Shaping a nanobody against an FAD:protein FMN transferase

A lysine ends the target chain, offering a partner both a positive tip and a long hydrocarbon stem. The target is an FAD:protein FMN transferase from Gammaproteobacteria, and the binder is a nanobody. All structures and effects on binding here are computed judgments of a modelled interface, and none is measured.

Target sequence: MQGNNLIKDIPDLYVDLSSIAKGFGVDVVADYFEQLGVADYLVEVGGEIRLKGKNVEGVPWRIAIEKPTEDGSRAIQEVIEPGNMAVATSGDYRNYFEQDGVRYSHLINPKTGKPIANHVVSVTVLNPSCMTADALATAFSVMGEEKAIALANKEKLAVLLIVKTEQGFKEYPSDVFVPYMKQK

Starting nanobody: QVQLVESGGGSVQAGGSLRLSCAASGVISGIYSMGWFRQAPGKQREFVAAIRRSDDYTYYADSVKGRFTITRDNAKNTMYLQMDSLKPEDTAVYYCNAEVFTGIYLQHDYWGQGTQVTVSS

Computed backbone of the complex, before any changes:
């Protein structure tokens, strides 16, 4: 219900069926494991995840949320313990640094030719359904952090945006997302 | 894949200071946090302090708050524990720890060999 209203509120959104097929595929496999009574699993397709229970070390699954670095290496921004949940990420941080031409092609205002001050580099969504999380992550990735967080809080959605600023990378979590952060 | 080498342990009188170092090498890109644990003879290993790599946020056990300070030198991939106002109860083997992720969900803990700290009364 709420997801349909969200999609309508985002101008210029297109839904690439290949972009949501990963989340759907994850849900199909995870639902099969649920039918079999599997207590512990992590299903991953292309970075989209649905998980339950404990990892091979016997502790709850923990998921790293990555950020790009200036030298193109990866770094870990946050580690969360999602519980029985899907985790979907959009806002391709590798394409942010790997695009040909200007390294900051998505950071250049096409009207002025100057760097854009803030840039959403990733969106992470938690949801019981990986297909839903995948679709929401895509939708939020095109909104900018202020609109995305306002809507996520209104709809009580667990969302984290990572934004590149002049001071480095900043986190913009929704209210529902905050408890997943800052775990030891 | 990650190697941790502690140094700086030794013997001091109560009220004295020591500074522990932990140098990390190998495949260090996946390190999320580094920290210190300690184990006294006949006791369980206990948490002392930790620092997150992303923002240098620090955590301390209640027993060491205000006396110990954890810091990190990113350029040297080295973590430090400044231990001030040492008490005999701080006597233990101190272990460096790194929490490492391979990809986004394969978590591993790496440990150093430990360094002895002895605080005499």

Numbering runs sequentially along each chain. Initially, the binder's Tyr32, Phe101, Ile104 and Tyr105 lie against the target's strands, while its Tyr59 touches the terminal lysine, Lys184. Each mutant is built on the current lead, the best design so far, and compared with it.

The first mutant carries Y32R and Y59I, and its predicted hold on the target is looser. Binder Tyr32, in CDR1, had covered the target's Ile76, Glu78 and Val79, and Tyr59, in CDR2, had met Lys184. Losing both rings may remove too much packing surface, but the mutant has no reliable pose to examine. The starting design remains the lead.

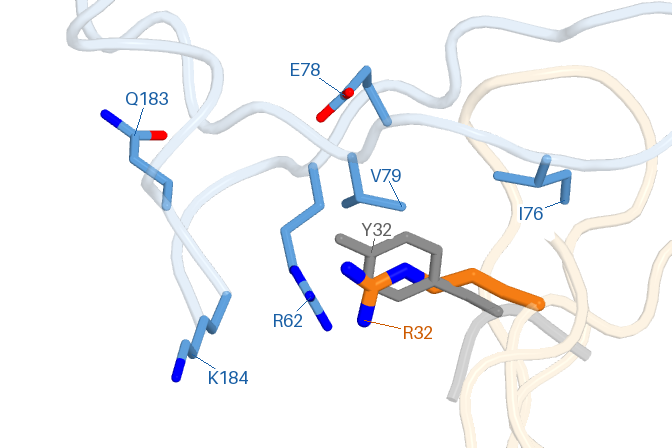
Y32R near target Ile76, Glu78 and Val79, with the old side chain gray, the new one orange and target residues blue. Each close-up shows one of several predicted models, with close polar atoms joined by dashes; the text follows the consensus of the predictions, so the two can differ.

Applied alone, Y59W is predicted to be highly beneficial for binding. Where tyrosine touched only target Lys184, tryptophan spans Lys182, Gln183 and Lys184 and hydrogen bonds to the Lys182 backbone. The binder's Phe47, Ala50 and Tyr57 also settle against this tail, although its Ser54 loses a hydrogen bond. The broad indole ring probably makes a good platform for lysine stems. This mutant becomes the current lead.

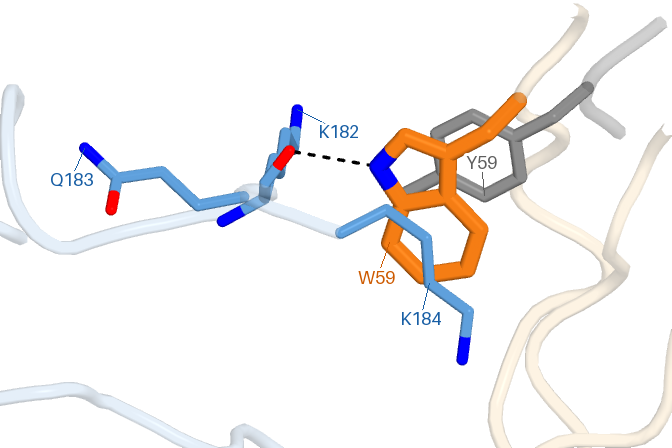
Y59W beside target Lys182, Gln183 and Lys184.

The computed effect of Y32S with R52K is favorable. Binder Ser32 keeps only target Ile76 from the tyrosine's patch, while Lys52 in CDR2 preserves the arginine's salt bridge to target Glu78. Binder Ser54 regains its hydrogen bond to the target's Gln77 backbone. These contacts do not clearly explain the gain, but both mutations are carried forward.

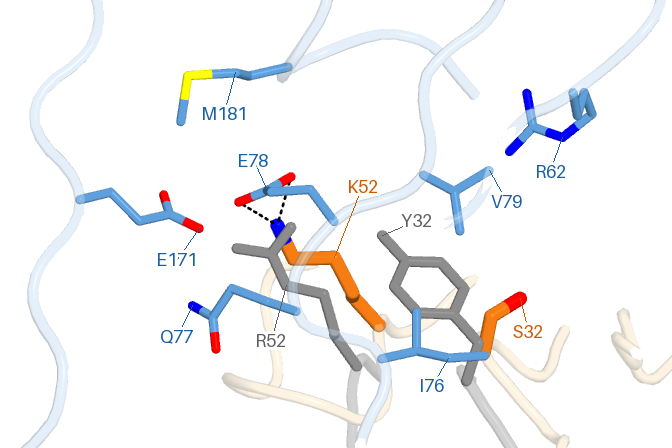
Y32S and R52K near target Ile76, Glu78, Val79 and Glu171.

When introduced together, Y57H and Y105F leave predicted binding about the same. Histidine gives up binder Tyr57's contact with target Lys182, while Phe105 in CDR3 lies on target Leu42 and Glu44 just as tyrosine did. Neither that lysine contact nor the Tyr105 hydroxyl seems essential here. The current lead is unchanged.

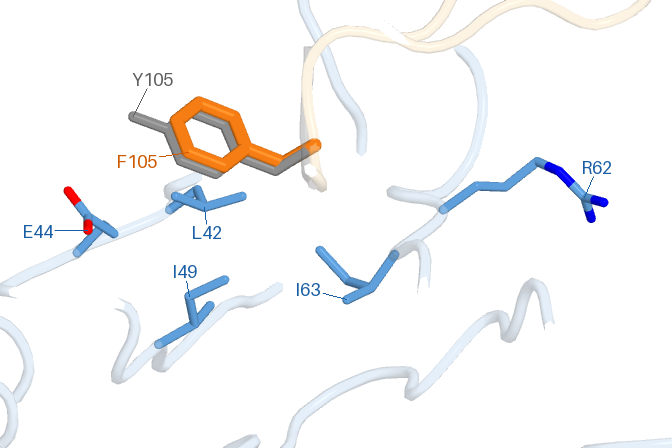
Y105F beside target Leu42 and Glu44.

With S32R, E99I and Y105Q, the modelled hold is far looser. Binder Ser32 had touched target Ile76, Glu99 had paired with target Arg62, and Tyr105 had covered target Leu42 and Glu44. Removing a salt bridge and a ring could both hurt, but no dependable pose emerges to apportion the loss. All three are discarded.

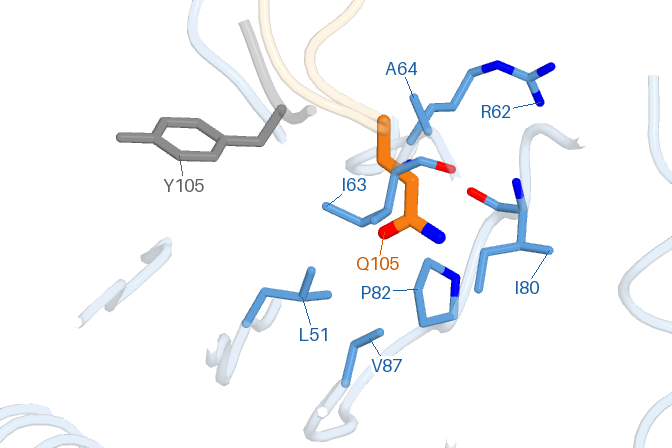
Y105Q laid onto the earlier design's pose, near target Arg62, Ile63 and Ala64.

On its own, S29N is predicted to be neutral for binding. Neither serine nor asparagine at this CDR1 position touches the target steadily, so the new amide has no partner. It is not kept.

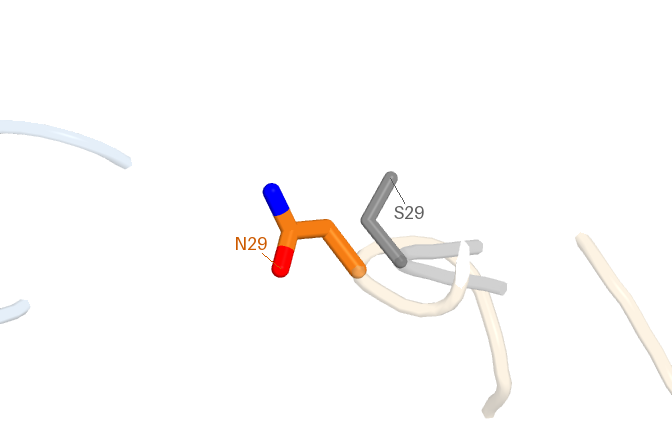
S29N, with no target residue close enough to be drawn.

The predicted effect of S32L with F101W is strongly detrimental, and no convincing pose forms. Binder Ser32 had touched target Ile76, beside which Phe101 in CDR3 nestled among target Arg62, Ile63, Ala64, Ile76 and Val79. Tryptophan may be too large for that largely hydrophobic spot, though the leucine could also contribute. The current lead stands.

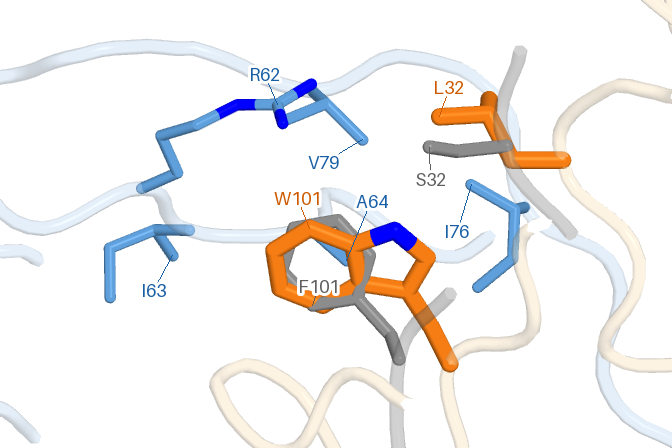
F101W and S32L near target Arg62, Ala64, Ile76 and Val79.

Introduced together, S29N, G30R and S32Y improve predicted binding. Binder Asn29 now hydrogen bonds to target Ser73, rests on Ala75 and pairs backbones with Ile76. Where Gly30 only grazed target Ile76, Arg30 lies against it, forms a salt bridge with Glu66 and hydrogen bonds to the Arg74 backbone. The restored Tyr32 again covers target Ile76, Glu78 and Val79, adding a hydrogen bond to Glu78. Elsewhere, binder Lys52 gains a salt bridge to target Glu171, and binder Glu99 one to Lys184.

Since S29N alone was neutral, its new contacts probably depend on its neighbors drawing CDR1 against the strand. No single mutation can be credited, and all three enter the current lead.

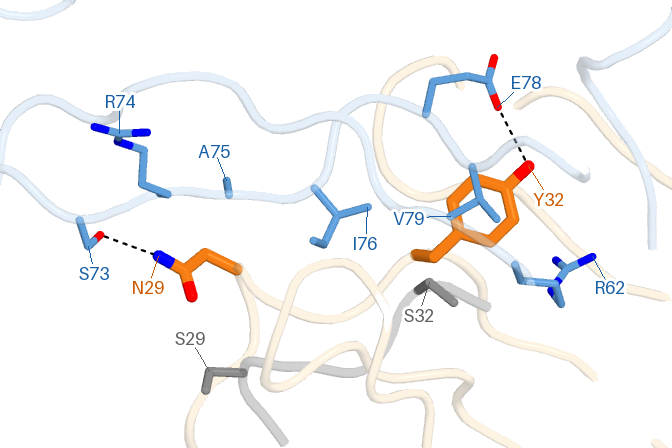
S32Y and S29N near target Ser73, Ala75, Ile76, Glu78 and Val79.

The next change is A50V with Y105F, and the predicted hold becomes much looser. Valine loses binder Ala50's contact with target Lys184, and the binder's Ser33 and Phe47 lose that lysine too. Phe105 retains target Leu42 and Glu44 and was tolerated earlier, so suspicion falls on the branched valine crowding the lysine out. Neither is kept.

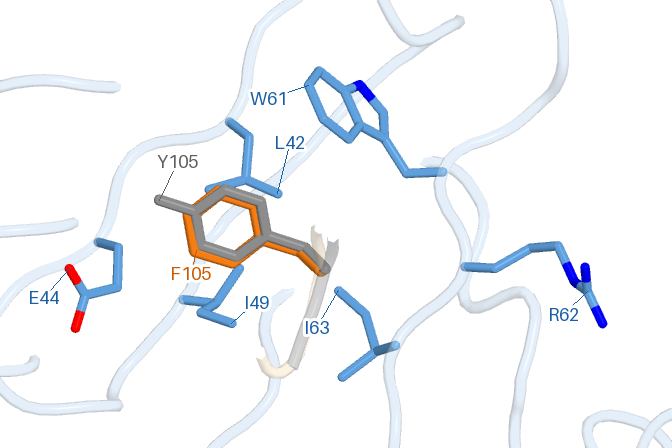
Y105F near target Leu42, Glu44 and Ile49.

Applied to the current lead, A50W, K52H and W59T are predicted to be very detrimental. Binder Trp50 still touches target Lys184, but His52 loses the salt bridges to target Glu78 and Glu171, as fits a mostly uncharged side chain. Thr59 no longer holds the tail. A new salt bridge from binder Asp55 to target Lys182 apparently cannot compensate, and the mutant is dropped.

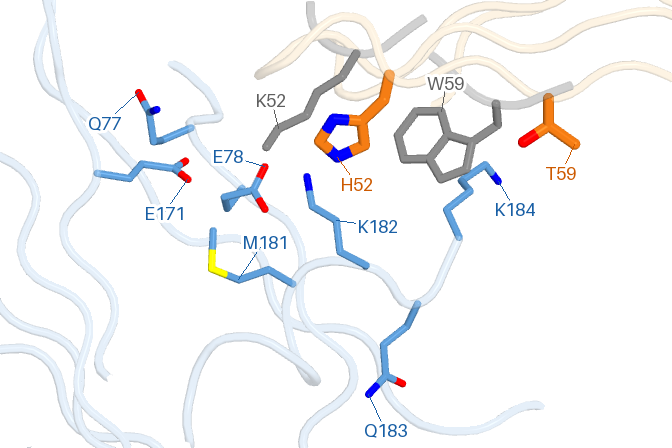
K52H and W59T near target Glu78, Glu171, Lys182 and Lys184.

The computed effect of N29F with I31N is sharply unfavorable, leaving no trustworthy pose. Phenylalanine cannot make binder Asn29's side-chain hydrogen bond to target Ser73. Binder Ile31 only brushed target Ile76, but its hydrophobic bulk may help shape CDR1. The current lead is retained.

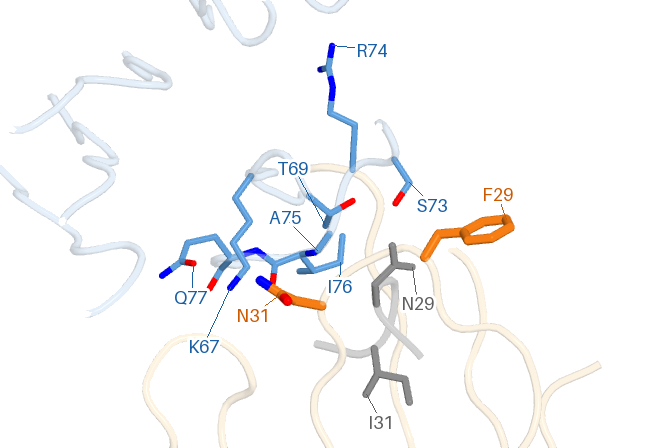
N29F and I31N laid onto the earlier design's pose, near target Ser73, Ala75 and Ile76.

When combined, W59Y, F101D and I104Y greatly impair predicted binding. Binder Tyr59 shifts from target Lys182 toward Gln183. Asp101 keeps only target Ala64, a charge seeming ill suited to the patch phenylalanine covered. Tyr104 loses the isoleucine's contacts with target Ile49 and Glu66 and its backbone hydrogen bond to Ala64. Any of these could matter, and none is adopted.

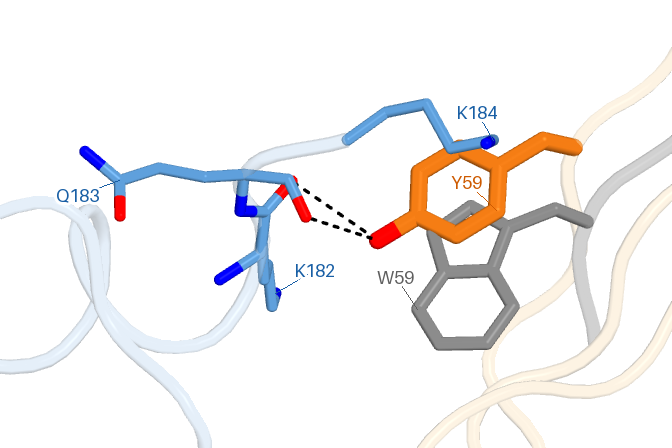
W59Y near target Lys182, Gln183 and Lys184.

With N29S and W59Y, the modelled grip is far weaker. Binder Ser29 keeps target Ala75 and the backbone pairing with Ile76 but loses the hydrogen bond to Ser73. Tyr59 touches only target Lys184, surrendering tryptophan's hold on Lys182. Both shorter side chains seem to lack reach, and the current lead stays.

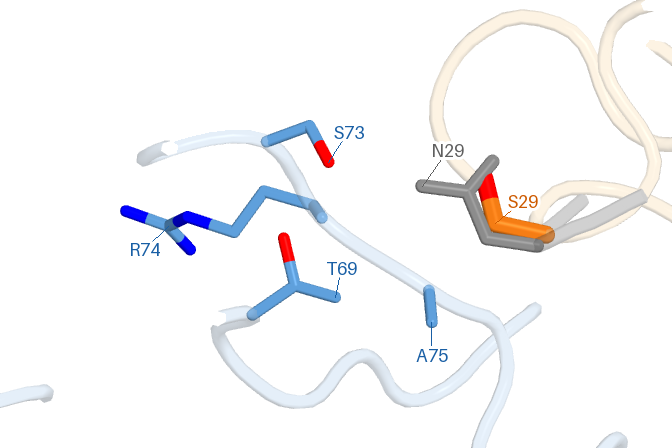
N29S near target Ser73, Arg74 and Ala75.

Applied together, D56G and W59Y are predicted to be markedly detrimental. Binder position 56 makes no steady contact either way. Tyr59 again keeps only target Lys184, which the binder's Ser33 and Ala50 release. This mirrors the earlier gain from Y59W and points to the smaller ring, though glycine might also loosen CDR2. Neither is carried forward.

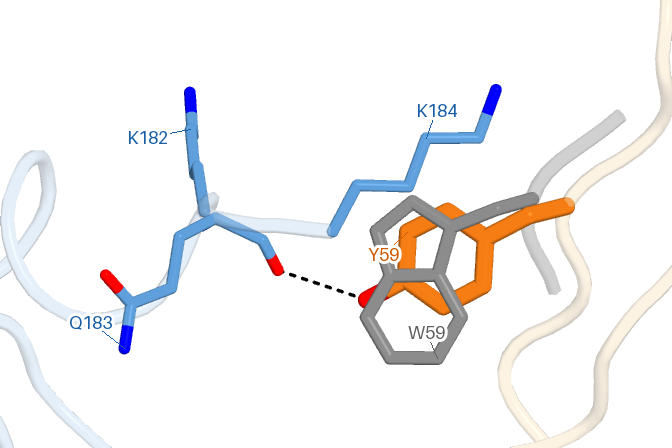
W59Y beside the target's Lys182, Gln183 and Lys184.

The predicted effect of I31N with Y105F is severely detrimental, with no credible pose. Binder Ile31 had just grazed target Ile76, and Tyr105 had covered target Leu42 and Glu44. Phenylalanine preserved those contacts in earlier mutants, whereas both mutants carrying I31N lose their pose. Ile31 may therefore support the loop, a role its target contacts do not reveal. The current lead is kept.

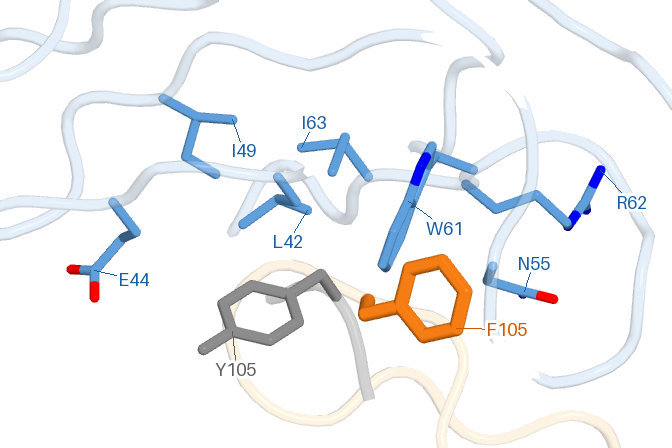
Y105F laid onto the earlier design's pose, near target Leu42, Glu44 and Ile49.

The best design overall carries S29N, G30R, R52K and Y59W, with Tyr32 restored. It has a confidently modelled interface and is predicted to bind far better than the start.

Final nanobody: QVQLVESGGGSVQAGGSLRLSCAASGVINRIYSMGWFRQAPGKQREFVAAIKRSDDYTWYADSVKGRFTITRDNAKNTMYLQMDSLKPEDTAVYYCNAEVFTGIYLQHDYWGQGTQVTVSS

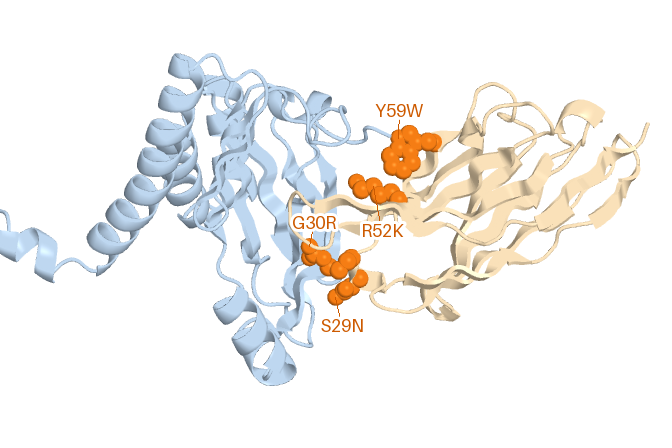
The whole final complex, with the target pale blue, the binder pale orange and side chains that differ from the start as orange spheres.

For this target, the predictions most clearly favor tryptophan at binder position 59, holding the tail from Lys182 to Lys184, with a small alanine at binder position 50. Along the target strand from Ser73 to Val79, they favor the binder's Asn29, Arg30 and Tyr32 as a group, with hydrophobic Ile31 retained. The favored charges are complementary: binder Arg30 meets target Glu66, binder Lys52 meets Glu78 and Glu171, and binder Glu99 meets Arg62 and Lys184. In CDR3, the predictions favor phenylalanine at 101, isoleucine at 104 and an aromatic ring at 105.

They disfavor smaller side chains at binder position 59 and, less certainly because these changes came only in combinations, extra bulk at 50, asparagine at 31, arginine or leucine at 32, lost charge at 52 or 99, and replacement of Phe101 or Ile104.